# A nanobody against a DUF6922 protein

How does a binder grip a surface where greasy aromatic rings lie among charged side chains? It has to cover the rings without stranding nearby polar groups away from water. That is the problem posed by this site on a DUF6922 domain-containing protein from a Candidatus Woesebacteria bacterium.

Target sequence: MSSLPLYFKKLFWDIDFSTLEKDKNKEFIIERVLEFGDVCDFEDLKKLYSLEDIKNVLKNSRNLSFKSANFYALILKVPRKEVLCLRKPLIQRQDRF

Starting nanobody: EVQLVESGGGLVQAGGSLRLSCAASGSTSNIYGMGWYRQAPGKQRVVVASIYRGGFTNYSNSVKGRFTISRDNAKNTVYLQMNSLKPEDTAVYYCWLLRTGGGGYWGQGTQVTVSS

The predicted pose of the binder on its target:
Amino acid sequence: MSSLPLYFKKLFWDIDFSTLEKDKNKEFIIERVLEFGDVCDFEDLKKLYSLEDIKNVLKNSRNLSFKSANFYALILKVPRKEVLCLRKPLIQRQDRF
Amino acid sequence: EVQLVESGGGLVQAGGSLRLSCAASGSTSNIYGMGWYRQAPGKQRVVVASIYRGGFTNYSNSVKGRFTISRDNAKNTVYLQMNSLKPEDTAVYYCWLLRTGGGGYWGQGTQVTVSS
Repeated sequence: MSSLPLYFKKLFWDIDFSTLEKDKNKEFIIERVLEFGDVCDFEDLKKLYSLEDIKNVLKNSRNLSFKSANFYALILKVPRKEVLCLRKPLIQRQDRF
Repeated sequence: EVQLVESGGGLVQAGGSLRLSCAASGSTSNIYGMGWYRQAPGKQRVVVASIYRGGFTNYSNSVKGRFTISRDNAKNTVYLQMNSLKPEDTAVYYCWLLRTGGGGYWGQGTQVTVSS
């Protein structure tokens, strides 16, 4: 059984939602909302996780588009130089699938 | 802009194995994830397995322990190794691809038929 609220289910169409666990899959869930969620999904995310957890994923993720990383760096007041997906010379390796 | 080609489907007896492949071509930068859905006759498509850039994988409970998803990043290809096949695994298997920035793509499907 998933420990996530059912209102997230539509965001996780590619995964068996019943297998997602709030604590075990924290980084994946936060990344999904930051990259693919809308404003309402982000407000719901803040009900599940601390701002510190969300900021840590933002900073350390290698899986956010520049657009999403830039937007959330602004919203969450995280210096851009601390966000891996925004540090072009050091992070822009050939991140092929 | 992205084309997905599935292969490896076929007819197999229960207890047997098949390996599906899905090759992505075209605009293949920024692939976030790839995976498989299946659709049995008269049923809706359901999740089978997925793999993401960073190595995270997920399986539906019905296939966990029997199916393994893997990838070859150099070829932008994912594989689904299907072991211990059962008649209820009979379906059309669809590959999908999701890019960062929101683009999603589907393959045309490959038929898997498991006879008793």

The structures and binding effects described here may be plausible, but all are computed and none measured. Numbering runs sequentially along each chain, not by an antibody scheme. Mutations are always in the nanobody, and each round is compared with the parent sequence, the best design so far.

## CDR2 and its neighbouring loops

What comes of T57I/T100L, when Thr57 in CDR2 has no steady contact and Thr100 in CDR3 rests against target Glu35 and Ser65? Predicted affinity is higher, and both mutations enter the parent sequence. Leu100 lies against target Glu35 and Asn63, Ile57 stays clear, and binder Arg53 gains a hydrogen bond to the target's Arg62 backbone. Leucine may fill this edge better, though the credit cannot be divided.

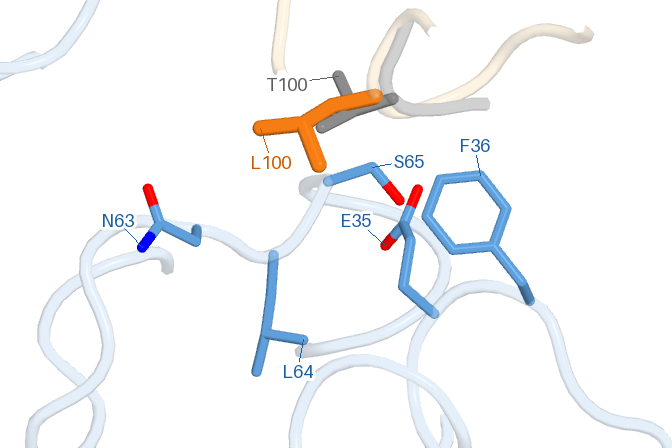
T100L beside target Glu35, Asn63 and Ser65, with the old side chain gray, the new one orange and target residues blue. Each close-up shows one of several predicted models, with close polar atoms joined by dashes; the text follows the consensus of the predictions, so the two can differ.

Tyr52 in CDR2 hydrogen-bonds to target Asp14 and leans on Phe28, while Arg99 in CDR3 grazes target Phe36. How does Y52N/R99K fare? Predicted affinity is much lower, and the complex cannot be modelled reliably. Asparagine may be too short to serve both of tyrosine's partners.

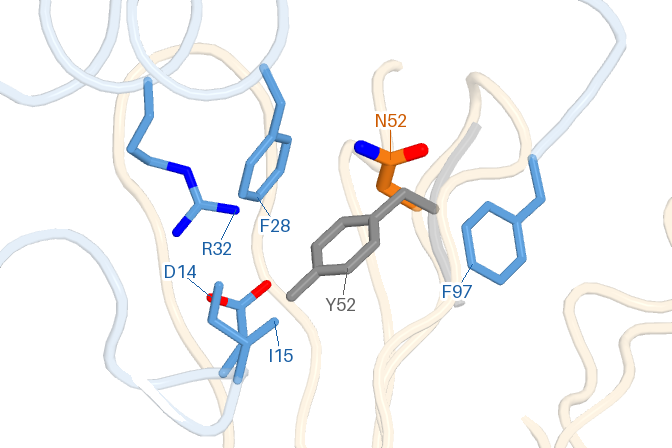
Y52N near target Asp14, Ile15 and Phe28.

What about S50N/Y52W, which alters the same tyrosine along with Ser50, a residue just brushing target Asp14 and Ile15? This also gives much lower predicted affinity, with no dependable binding geometry. Tryptophan is aromatic but bulkier and lacks the hydroxyl, and Asn50 could add crowding.

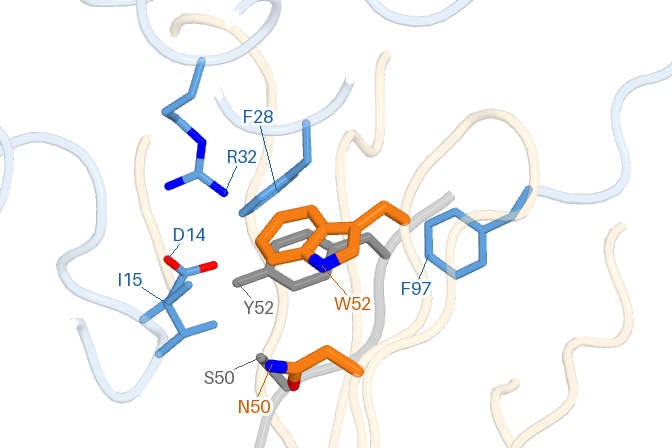
Y52W and S50N near target Asp14, Ile15 and Phe28.

Asn30 in CDR1 has no lasting partner, whereas Arg53 in CDR2 hydrogen-bonds to target Asn63 and the Arg62 backbone and touches Asp95. What does N30K/R53Y do? It lowers predicted affinity. Lys30 skims target Gln92, and Tyr53 lies against target Arg62, Asn63 and Arg96, with a backbone hydrogen bond to Asn63. The ring probably cannot replace arginine's polar tip.

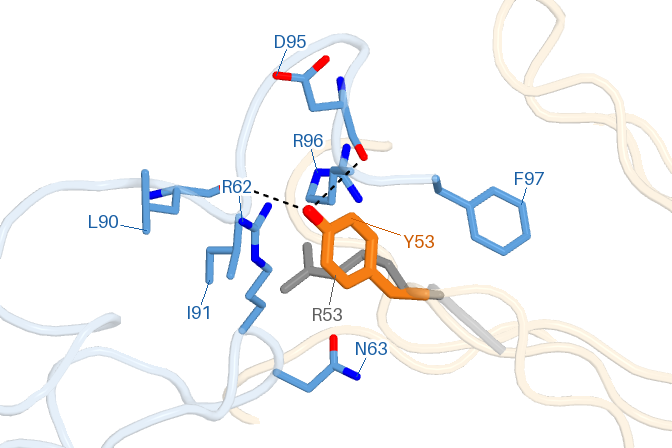
R53Y among target Arg62, Asn63, Asp95 and Arg96.

And M34G/R53G, which removes that arginine side chain and CDR1's Met34, a neighbour of target Phe97? Predicted affinity is again lower. Gly34 hardly reaches Phe97, and Gly53 offers only a backbone hydrogen bond to target Asn63. Binder Asn30 gains a hydrogen bond to target Arg96, but the lost side-chain contacts and added flexibility may outweigh it.

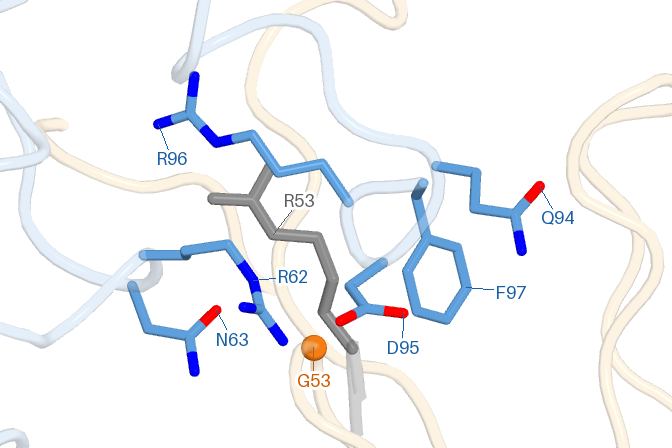
R53G near target Arg62, Asn63 and Asp95.

Gly33 in CDR1 sits at the fringe of target Phe97, and Tyr52 bridges target Asp14 and Phe28. Where does G33R/Y52Q lead? To far lower predicted affinity and an uncertain placement of the nanobody. Glutamine lacks tyrosine's ring, and arginine may not fit where glycine sat.

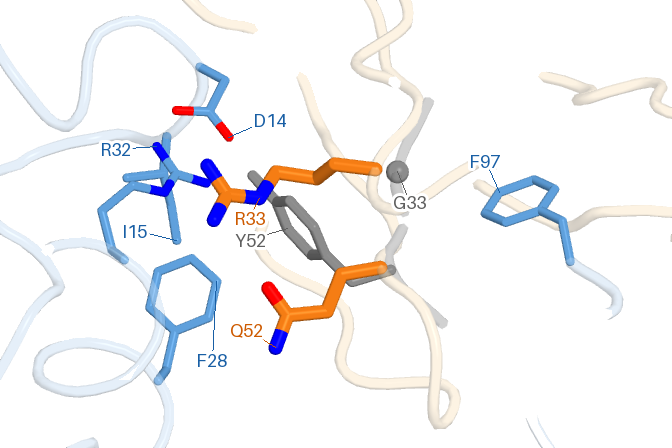
Y52Q and G33R, laid onto the parent's pose, near target Asp14, Phe28 and Phe97.

## Around target Trp13 and Asp14

What happens with Y52K/W96T, which replaces that tyrosine and CDR3's Trp96, lying against target Trp13 and Asp14? Predicted affinity is much lower, and no trustworthy complex emerges. Lysine could in principle pair with Asp14, but losing both rings probably costs too much packing.

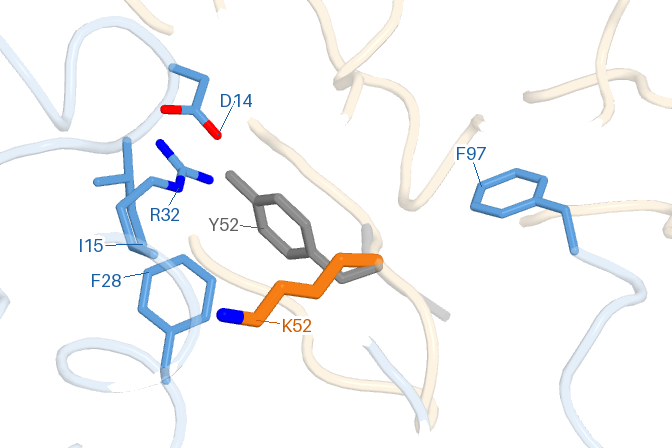
Y52K, laid onto the parent's pose, near target Asp14 and Phe28.

Neither Ser29 in CDR1 nor Gly104 in CDR3 steadily touches the target. What is the effect of S29F/G104V? Predicted affinity is higher, and the pair is carried forward. Val104 now meets target Trp13, while Phe29 makes no steady contact. Extra nonpolar cover for the tryptophan is a likely reason, although Phe29 could help indirectly.

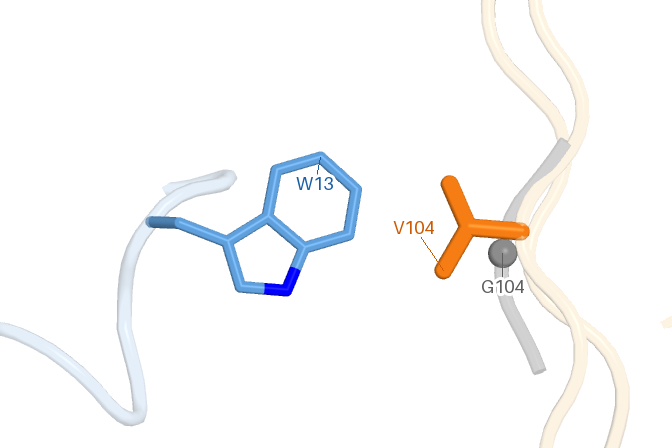
G104V beside target Trp13.

How about G33L/W96L, changing the glycine near target Phe97 and the tryptophan against target Trp13 and Asp14? The result is much lower predicted affinity, without a credible bound arrangement. Leucine may be too bulky at 33, or a poor substitute for a broad, flat ring at 96.

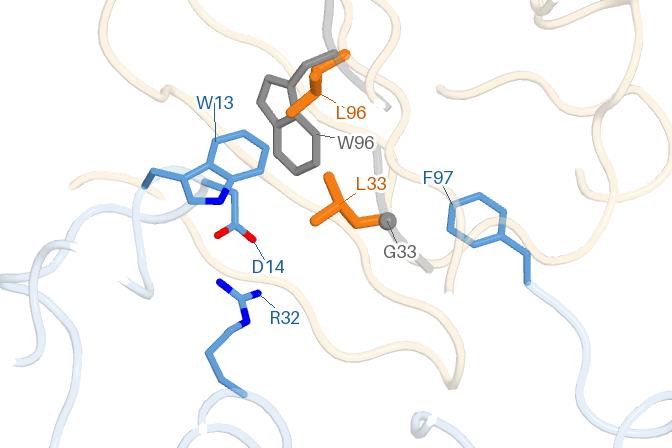
W96L and G33L near target Trp13, Asp14 and Phe97.

## The CDR2 face along target Ile15 and Phe28

Tyr52 now touches target Ile15 as well as Asp14 and Phe28, and Ile57 still has no steady partner. What follows from Y52N/I57T? Predicted affinity is far lower, and the binding geometry is unresolved. Since the starting design forms a modelled interface with Thr57, the missing tyrosine is the likelier cause.

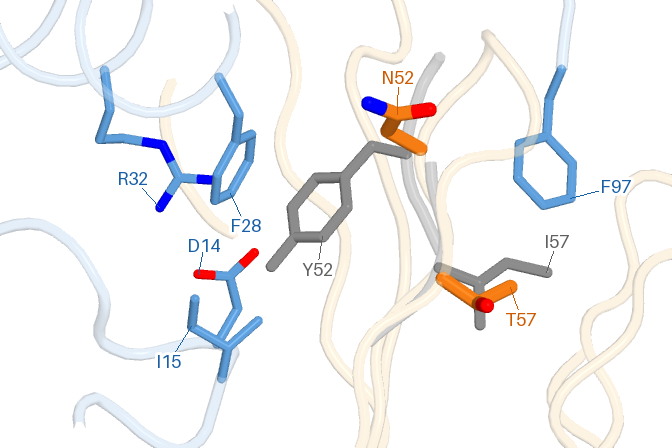
Y52N and I57T, with target Asp14, Ile15 and Phe28.

Phe56 rests on target Phe28, so what does F56Y change? Predicted affinity is about the same, and the parent sequence stays. Tyr56 keeps the contact, suggesting that the ring does the work and the hydroxyl adds little.

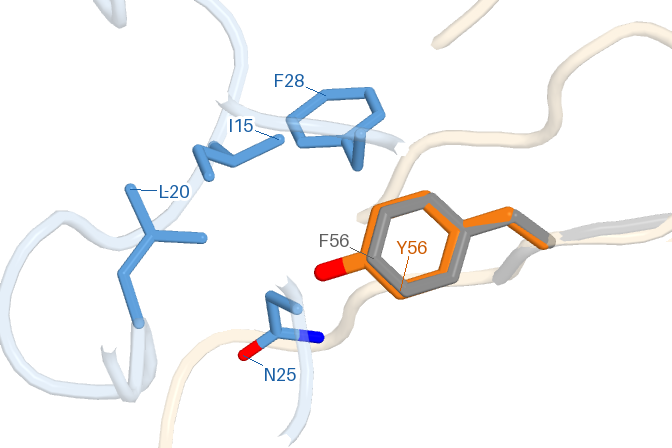
F56Y near target Ile15, Asn25 and Phe28.

## CDR3 and the target's aromatic rings

Leu98 in CDR3 lies against target Trp13 and Phe36. How is L98D received? With much lower predicted affinity. Asp98 scarcely reaches either ring, binder Tyr32 loses target Phe36, and binder Gly101 loses its backbone hydrogen bond to target Glu35. A short, charged side chain probably pays to shed water here and gains little in return.

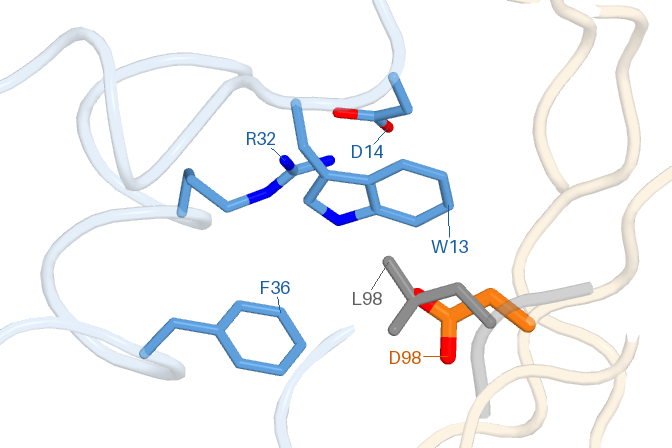
L98D near target Trp13 and Phe36.

Asn58 in CDR2 touches target Ile15 and hydrogen-bonds to Thr19 and the Asp16 backbone, while Val104 meets target Trp13. What does N58H/V104F bring? Predicted affinity is lower. His58 keeps those bonds and Phe104 still meets Trp13, but binder Tyr37 and Trp96 lose their packing against it, and binder Asn61 loses a hydrogen bond to target Asp16. Either larger residue could be displacing its neighbours.

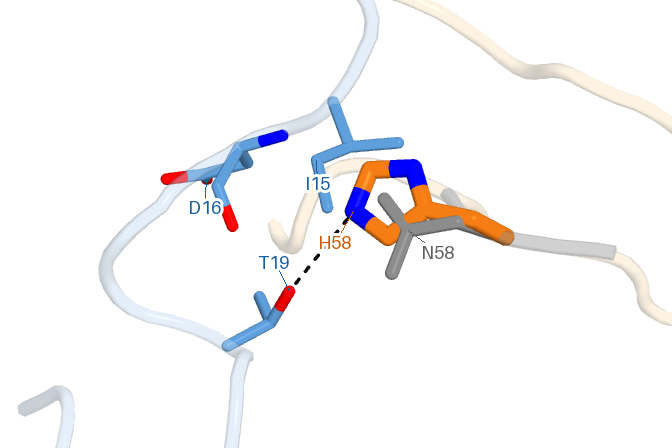
N58H beside target Ile15, Asp16 and Thr19.

What of R99K alone, at a residue that only grazes target Phe36? Predicted affinity is higher, and Lys99 joins the parent sequence. It too just grazes Phe36, and binder Arg53 loses contact with target Asp95, so the contacts do not explain the gain. The result does point to Y52N as the liability in the earlier Y52N/R99K pair.

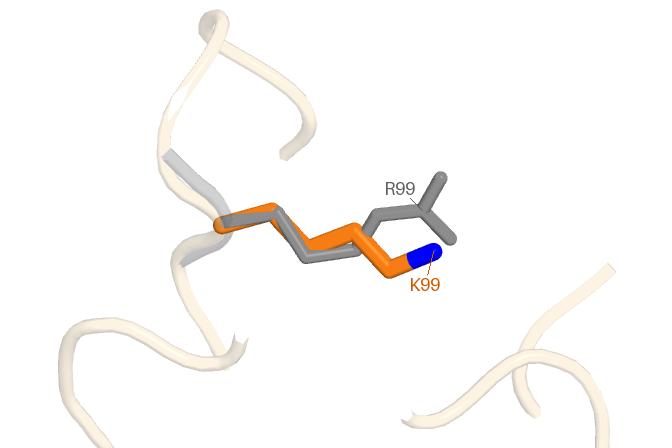
R99K, with no target residue close enough to be drawn.

How does V104D do in place of the valine against target Trp13? Predicted affinity is much lower. Asp104 makes no steady contact, and binder Tyr37 no longer packs against Trp13. New hydrogen bonds from binder Ser50 and Tyr52 to the target's Asp14 backbone do not compensate. The charge probably favors water over the ring.

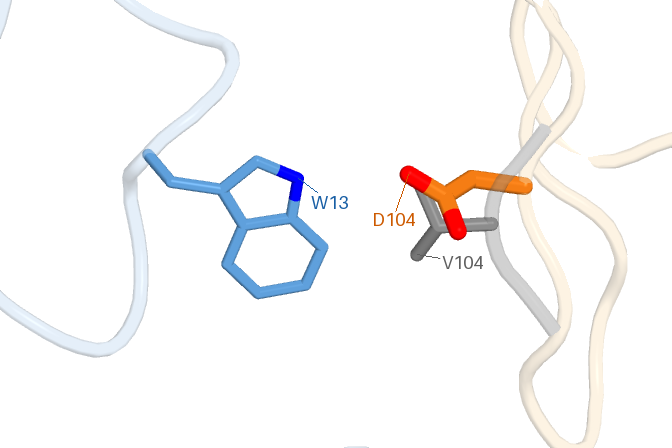
V104D beside target Trp13.

## Target Phe97 and Phe28

Met34 touches target Phe97, and Tyr52 spans target Asp14, Ile15 and Phe28. What results from M34Y/Y52V? Predicted affinity is far lower. Tyr34 still meets Phe97, but Val52 only brushes its surroundings and loses the Asp14 hydrogen bond. Binder Val78 loses Phe97, and binder Arg53 comes near the like-charged target Arg93. Valine's short reach is a plausible cause, though Tyr34 may contribute.

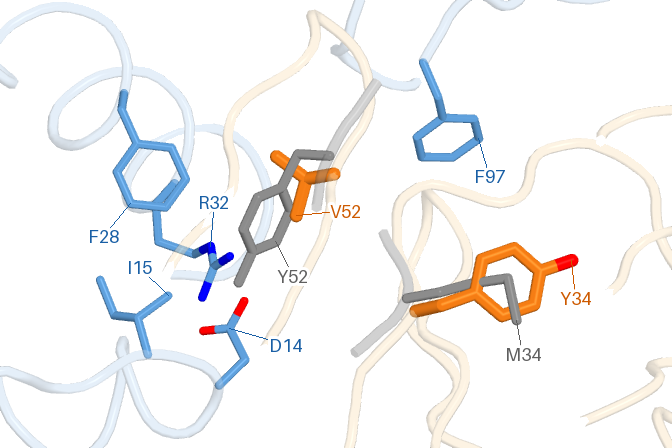
Y52V and M34Y near target Asp14, Phe28 and Phe97.

## The whole interface

The best design carries S29F/T57I/R99K/T100L/G104V. Its predicted affinity is far higher than the starting nanobody's, and its interface is modelled with confidence.

Final nanobody: EVQLVESGGGLVQAGGSLRLSCAASGSTFNIYGMGWYRQAPGKQRVVVASIYRGGFINYSNSVKGRFTISRDNAKNTVYLQMNSLKPEDTAVYYCWLLKLGGGVYWGQGTQVTVSS

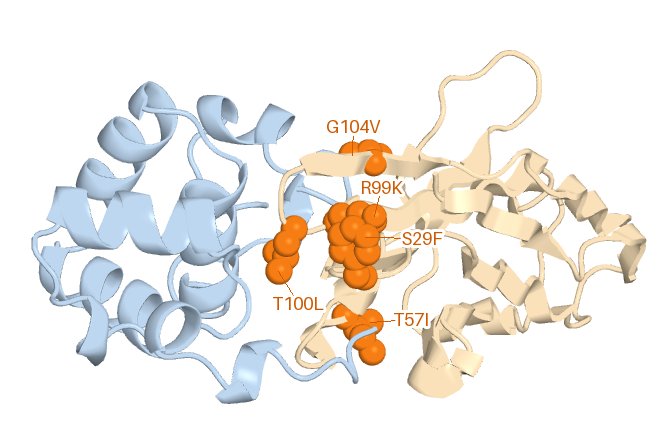
The final complex, with the target pale blue, the nanobody pale orange and side chains that differ from the start as orange spheres.

What does this target want from a binder? The predictions favor nonpolar cover for target Trp13, supplied by binder Tyr37, Trp96, Leu98, Val104 and Trp106, with Leu98 also reaching target Phe36. Target Phe97 is surrounded by binder Ile31, Met34, Ile51, Arg71 and Val78.

In CDR2, they favor tyrosine at 52, whose ring and hydroxyl suit target Phe28 and Asp14. Every replacement comes with much lower predicted affinity, although none is tested alone. Position 56 accepts phenylalanine or tyrosine, while Arg53 and Asn58 supply hydrogen bonds at the polar rim. Leu100 and Lys99 are favored in CDR3, the latter for unclear reasons.

The predictions argue most directly against aspartate at 98 or 104. With less certainty, because the mutations come in pairs, they also discourage enlarging Gly33, shrinking Trp96 or replacing Arg53.